The starting design was a 77-residue helical minibinder lying against a largely helical face of its target, 3-oxoacyl-(acyl carrier protein) synthase. Every structure and binding effect described here was computed, so each is a plausible estimate rather than a measurement.

Target sequence: MKPCFPTVPLSSASASNSPVSRWLSEFKEQDIVFDERHAAALSRLLPLLVCGEQSSQWVFYNEHQRGVRKEIELSVAVFEGIVADEKYHEQALDFVQQQLAAPSDIAKLKRRSQRFYMAFGHQDTLAEHFAQIACLDALVCRIMVSIEKSHLGVDHPFTLLCRMIKQDEARHVTLSKQHAITLGFDKSKWHELRQFVSEKLFALLNSERQAFEQIGVDLDWIFATKSTAQCQE

Starting binder sequence: MIEELEKIIEEEAPVESGIYVLYIVFQVAHLYDVDIEIMKPVYKYVETFSDENDPEEVDKKLLELLRDVVKKLKAAQ

Modelled complex:
């Protein structure tokens, strides 16, 4: 199946310490078993998750390349590591997706997700762009927590994957937030930006509310006002 | 950079959606710090379409706008 976005041309597996690489080693030769209702729900949600991992790789790759051009060694290593983590996330999520029957409207799901990520690229400054990414990834962490606590069960291979992705995303939030501040992002604008990102992501995910409910994920909890406080670290 | 953008449009447009081509062009333009004002008409159009729009018509319009970006970049050279 064609990806939502092209493969990033950086191949630095050794730059990653992601626990997802160990998940892949353990599970990539196995069938991931879902009951029928959960499989149907996840077949609609995984395209959205995979698209997000493909999009985020380009954002961090571009910043890695900017660091190379400007000869900033520390920035190069940080963003190379994030890209390597995101590649493992994409591989693992795509492995799970391939075991599910594609919904008949999968092209529409992918196109909706592509449009969402294109709308995020219009920030006036690089500082605002990375602050936006930090806000988005913090919500991804809450999504992972919700799936981890879902009806799939705490020991299910996909639940374990979501826990490991969450660990990486929490670190990426911290790094992106620090980078935005270094680039001059005005700290007084954090609340407004969190609200903006929350509204946009909610609009995307709410179109699949039934799929989230089928696995026991409460979108209203993910997007509750209290959830923005939890994203801070 | 202009040559890379033009190549992307020419080689990807026959086999990919306009949104896919737009994303690649946007990432390359971002990497080379292309003036946002040249890209702005494309961004404004992206904000106007939805699932209810015909995807073939949207993709044709997106590719038209991307070709206009290349023209503007060549003229500014």

The binder's second helix formed the middle of the interface. Its Tyr20, Tyr23 and Ile24 met the target's N-terminal loop, Leu22, Tyr23 and Phe26 gathered around target Met118, and Gln27 reached target Trp58 and Asn62. Basic patches flanked this center, with target Arg66 paired to binder Asp33 on one side, and target Arg111, Arg112 and Arg115 engaging binder Asp51 and Asp59 on the other. Each step made replacements in the template, meaning the best design up to that point.

## Step 1: F26L + L31G

The predicted effect of F26L + L31G on binding, judged against the starting design, was an improvement. Phe26 had rested against target Met118 and Gly121, whereas leucine only grazed Met118. Gly31 gave up leucine's contact with target Gln65 but kept the backbone hydrogen bond to Arg69.

Meanwhile, binder Tyr43 gained a hydrogen bond to the target's Gly121 backbone, and the backbone of binder Val46 gained one to Arg115. Removing bulk may have let the surfaces settle together, though neither replacement was tested alone. Both entered the template.

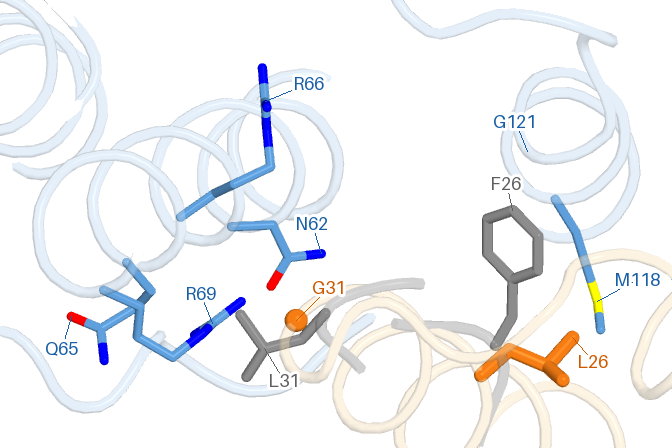
F26L + L31G near target Gln65, Arg69, Met118 and Gly121, with old side chains gray, new ones orange and target residues blue. In every panel, a dashed line is a polar contact in that particular model; the text counts only contacts that most of the models share.

## Step 2: I19L

Following I19L, the binder was predicted to bind about as strongly as before. Ile19 had touched target Gln114 and Met118, while leucine kept Gln114 and exchanged Met118 for Arg111 and Arg115. This looked like an even trade between equally sized hydrophobic side chains, and Ile19 stayed.

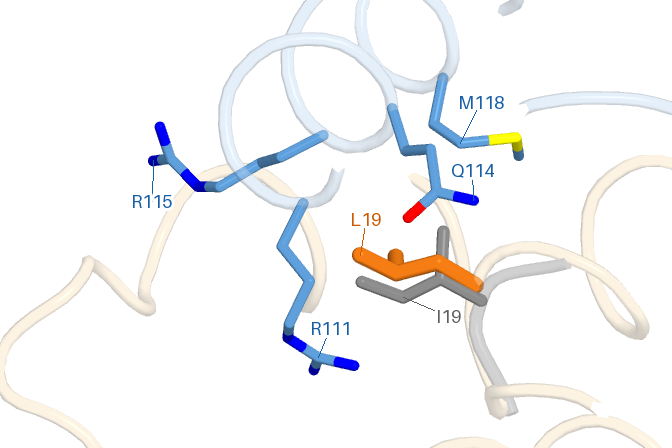
I19L beside target Arg111, Gln114, Arg115 and Met118.

## Step 3: Y23F

With Y23F, the modelled binder held the target about as firmly. Removing the hydroxyl eliminated the hydrogen bonds to target Ser55, but the ring remained against Phe5, Ser55, Trp58 and Met118. Binder His30 also lost its bond to the target's Gly121 backbone. The hydroxyl apparently offered little net benefit, perhaps because its bonds only repaid the cost of leaving water. The template was unchanged.

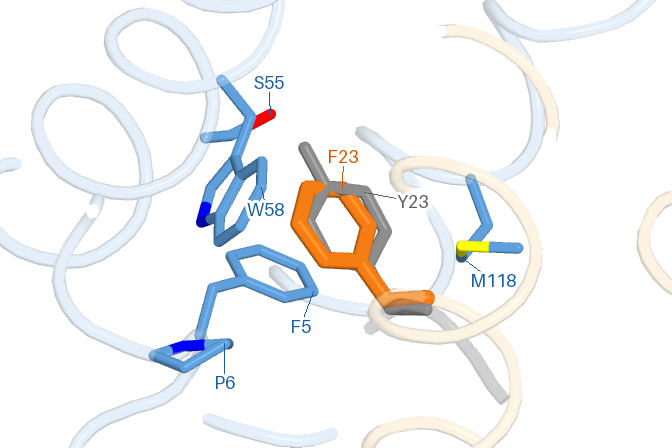
Y23F among target Phe5, Ser55, Trp58 and Met118.

## Step 4: I19W

The I19W variant was predicted to be a far worse binder than the template. Isoleucine had fitted against target Gln114 and Met118, but the tryptophan variant could not be placed reliably, leaving no new contacts to interpret. Since leucine had been tolerated, the indole was probably too large. Ile19 was retained.

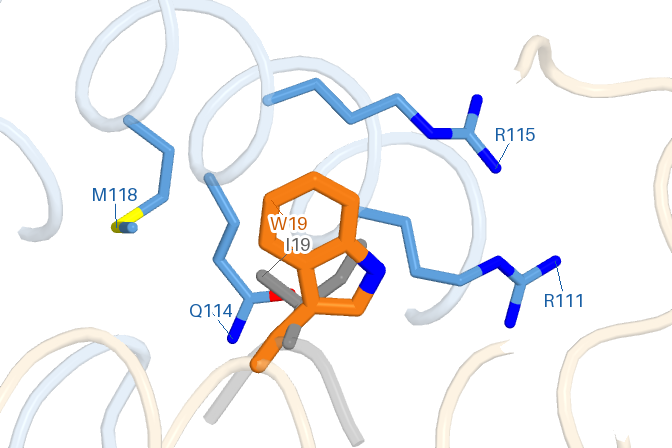
I19W with target Arg111, Gln114, Arg115 and Met118.

## Step 5: Q27V + D59Q

For Q27V + D59Q, binding was expected to fall sharply. Gln27 had lain against target Trp58 and hydrogen-bonded to Asn62, while binder Asp59 had formed a salt bridge with Arg111. Valine has no polar side chain and glutamine no charge, so either loss could have mattered. No dependable bound arrangement emerged, and the pair was dropped.

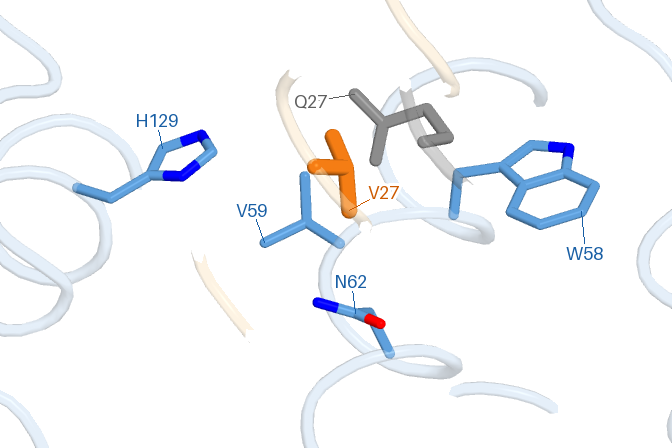
Q27V near target Trp58, Val59, Asn62 and His129.

## Step 6: D51E

The computed effect of D51E was roughly neutral. Aspartate had touched target Lys108 and formed a salt bridge with Arg112, and the longer glutamate bridged to both. Binder Tyr32 gained contact with target Arg69, while binder Val46 lost its backbone bond to Arg115. These changes may have cancelled out, and Asp51 stayed.

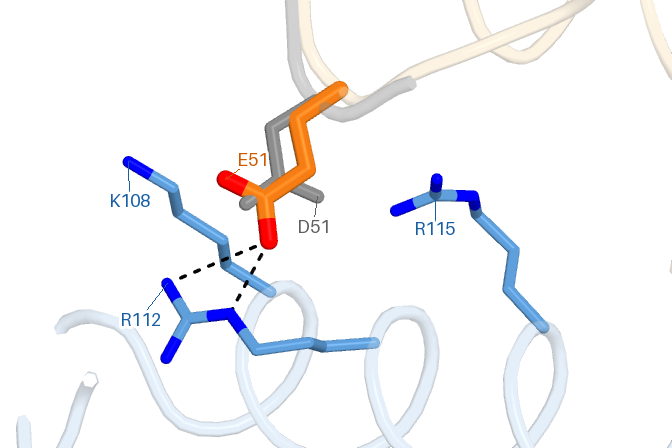
D51E facing target Lys108, Arg112 and Arg115.

## Step 7: F49L

Following F49L, the binder was predicted to bind more strongly. Leucine still leaned against target Arg115, although the backbone hydrogen bonds from binder positions 46 and 49 to that arginine disappeared. In their place, binder Asp51 gained a salt bridge to it. The smaller side chain may have freed the arginine to pair with the acid, and Leu49 joined the template.

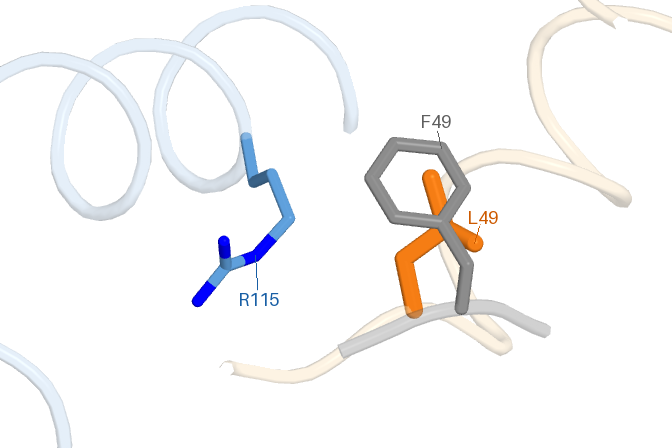
F49L beside target Arg115.

## Step 8: D51E on the Leu49 template

With D51E, the modelled binder now held the target less firmly. Asp51 already bridged target Arg112 and Arg115 while touching Lys108. Glutamate kept those bridges but lost Lys108, so its extra length probably added flexibility without a new partner. The same replacement had been neutral alongside Phe49, a reminder that outcomes depend on neighbors. Asp51 remained.

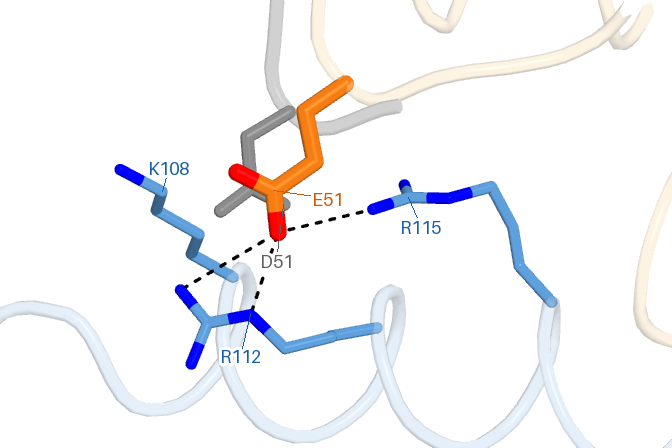
D51E with target Lys108, Arg112 and Arg115.

## Step 9: E47F

The E47F variant was predicted to be about as good a binder as the template. Glu47, on the binder's third helix, had hydrogen-bonded to target His122, whereas phenylalanine lay against Ala119, His122 and Phe196. The added nonpolar contact seemingly just offset the lost bond, and it was not carried forward.

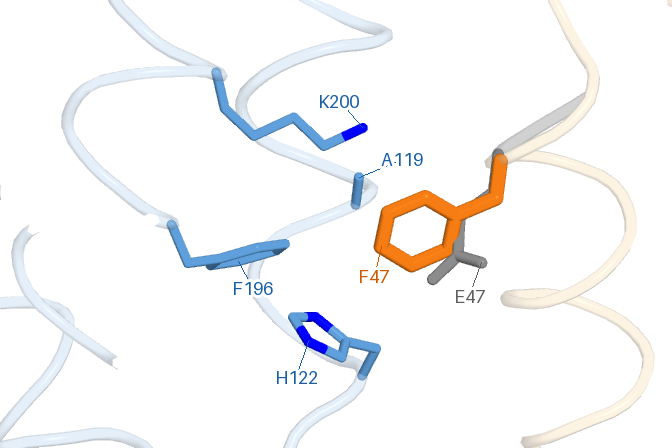
E47F near target Ala119, His122 and Phe196.

## Step 10: I24M

For I24M, binding was expected to fall. Both side chains touched target Pro6, so the more flexible methionine found no new partner. Binder His30 lost its bond to the target's Gly121 backbone, but that had also happened in neutral steps, so the contacts did not fully explain the decline. Ile24 stayed.

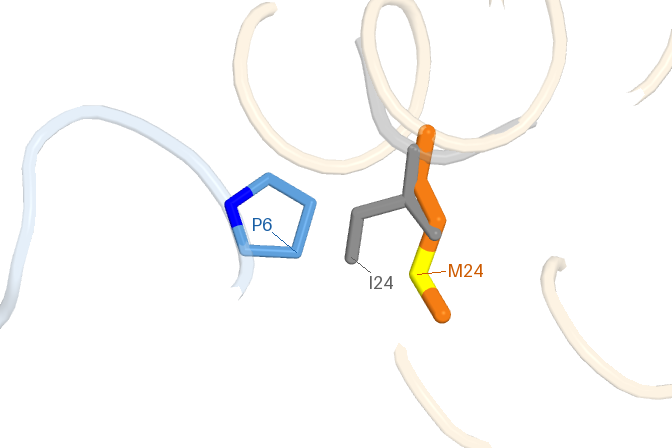
I24M against target Pro6.

## Step 11: I24M + Y43H

The predicted effect of I24M + Y43H was a reduction in binding. Met24 again touched only target Pro6. On the binder's third helix, the shorter His43 kept contact with target His122 but lost tyrosine's contact and hydrogen bond with Gly121. Because I24M was unfavorable alone, the histidine's share was uncertain. Neither was kept.

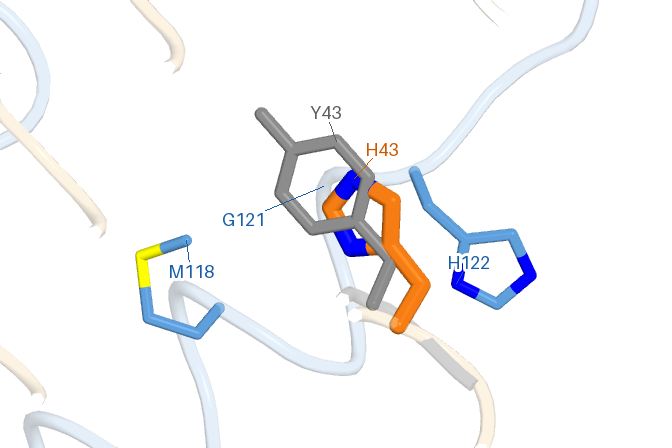
Y43H beside target Met118, Gly121 and His122.

## Step 12: Q27Y

Following Q27Y, the binder was predicted to bind more weakly. Tyrosine reached target Val59 and His129, giving up glutamine's contact with Trp58 and its side-chain hydrogen bond to Asn62, although the backbone bond survived. A slender amide seemed to suit this site better than a large ring, and Gln27 remained.

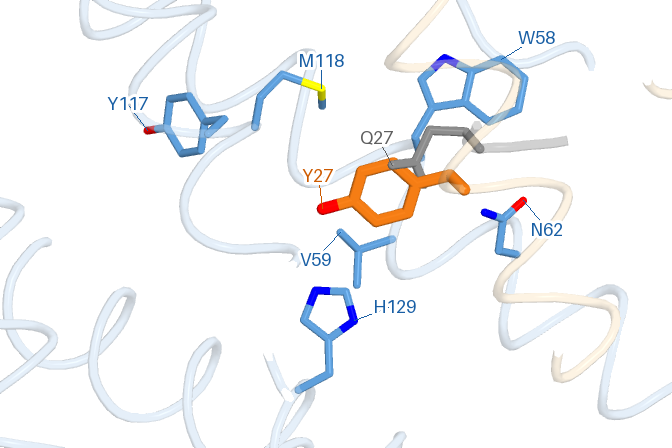
Q27Y among target Trp58, Val59, Asn62 and His129.

## Step 13: I24H

With I24H, the modelled binder held the target more firmly. Histidine preserved the contact with target Pro6 and also reached Trp58, while binder Ile19 lost touch with Met118. A flat imidazole may have suited the proline and indole rings better than isoleucine or methionine did. His24 entered the template.

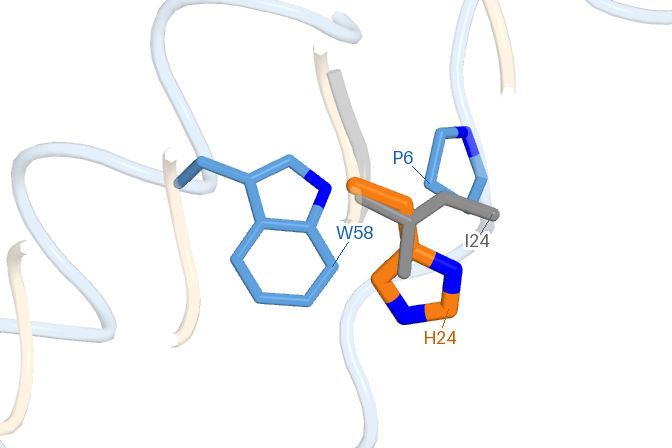
I24H with target Pro6 and Trp58.

## Step 14: Y23I

The Y23I variant was predicted to be a better binder than the template. Isoleucine kept target Phe5 and Met118, left Ser55 and Trp58, and picked up Gln114. Nearby, binder Ile19 traded target Arg115 for Arg111 and Met118, and binder Gln27 gained Phe5. Binder Val15 lost its backbone bond to target Lys2, and His24 lost its recent contact with Trp58.

Since removing only the hydroxyl had been neutral, the benefit plausibly came from exchanging the ring for a compact side chain that let the helix reseat. Ile23 was carried forward.

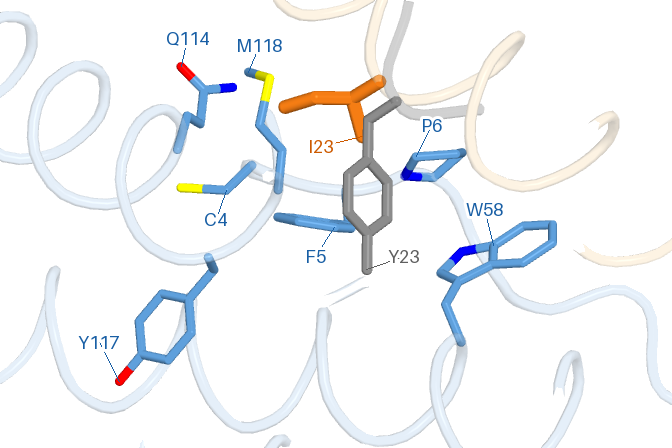
Y23I among target Phe5, Trp58, Gln114 and Met118.

## Step 15: H30S + L49K

For H30S + L49K, binding was expected to fall steeply. His30 had spanned target Asn62, Arg66 and His122, hydrogen-bonding to Glu63 and the Gly121 backbone. Serine managed only contact and a hydrogen bond with Asn62, plus a backbone bond to Arg69. Lys49 swapped leucine's contact with target Arg115 for a backbone bond and brought positive charge to a basic patch.

Binder Gln27 also lost its hold on target Phe5 and its backbone bond to Asn62, though Ile19 and Ile23 gained contacts. Either the lost histidine network or charge repulsion could have been responsible, and both replacements were discarded.

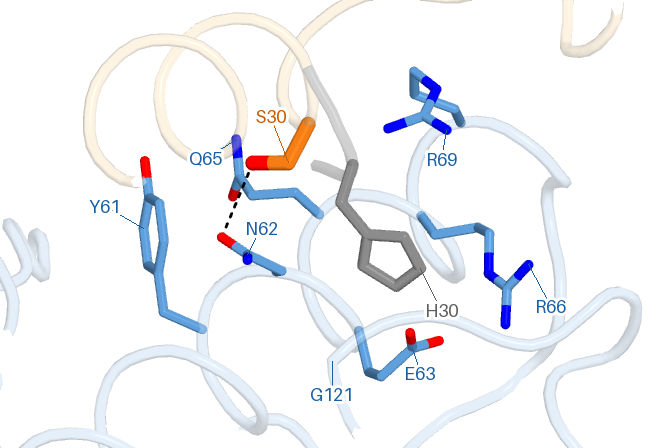
H30S near target Asn62, Glu63, Arg66, Arg69 and Gly121.

## Step 16: I23L + L49Q

The computed effect of I23L + L49Q was a reduction in binding. Leu23 kept isoleucine's partners, target Phe5, Gln114 and Met118, whereas Gln49 only brushed Arg115. Other contacts shifted both ways: binder His24 regained target Trp58 and Leu26 met Met118, but Ile19 lost Met118 and His30 lost His122. Poorer nonpolar contact at position 49 was a plausible cause, though not separable from I23L. The template stood.

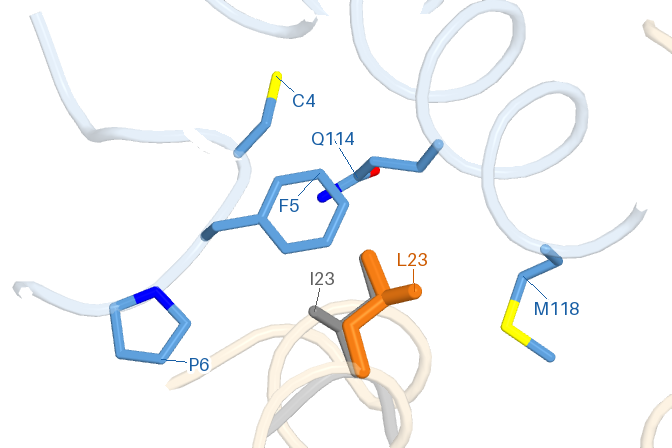
I23L beside target Phe5, Gln114 and Met118.

## The final design

The best design came from step 14 and carried Y23I + I24H + F26L + L31G + F49L. It was predicted to bind far better than the start, with a confidently modelled interface.

Final binder sequence: MIEELEKIIEEEAPVESGIYVLIHVLQVAHGYDVDIEIMKPVYKYVETLSDENDPEEVDKKLLELLRDVVKKLKAAQ

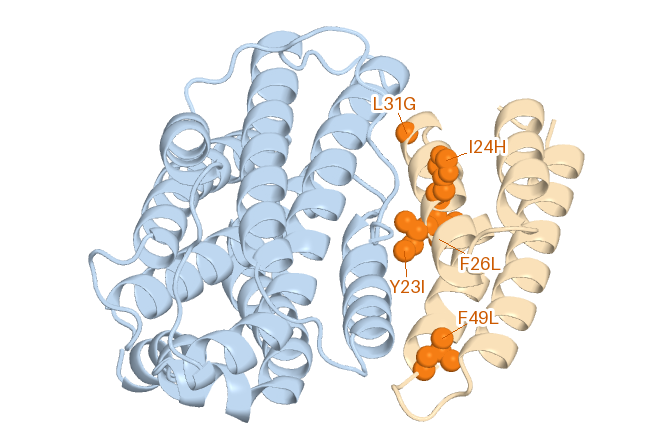
The whole final complex, with the target pale blue, the binder pale orange and side chains that differ from the start as orange spheres.

## What this target wanted

At the center, the predictions favored medium-sized aliphatic side chains, with binder Ile19, Leu22 and Ile23 around target Met118 and Ile23 also reaching Phe5. The rings of binder Tyr20 and His24 covered target Pro6. Further along the helix, polar Gln27 and His30 engaged the target's Trp58 to Arg66 stretch, and smaller residues at positions 26 and 31 were favored as a pair.

At the edges, the favored design matched basic patches with acids: binder Asp33 with target Arg66 and Lys70, Asp51 with Arg112 and Arg115, and Asp59 with Arg111. Leucine was the preferred neighbor for target Arg115 at binder position 49.

The predictions argued against tryptophan at binder position 19, methionine at 24, tyrosine at 27 and, once Leu49 was present, glutamate at 51. Less certainly, because the replacements came in pairs, they also discouraged removing Gln27, His30 or Asp59, or making position 49 polar or positively charged.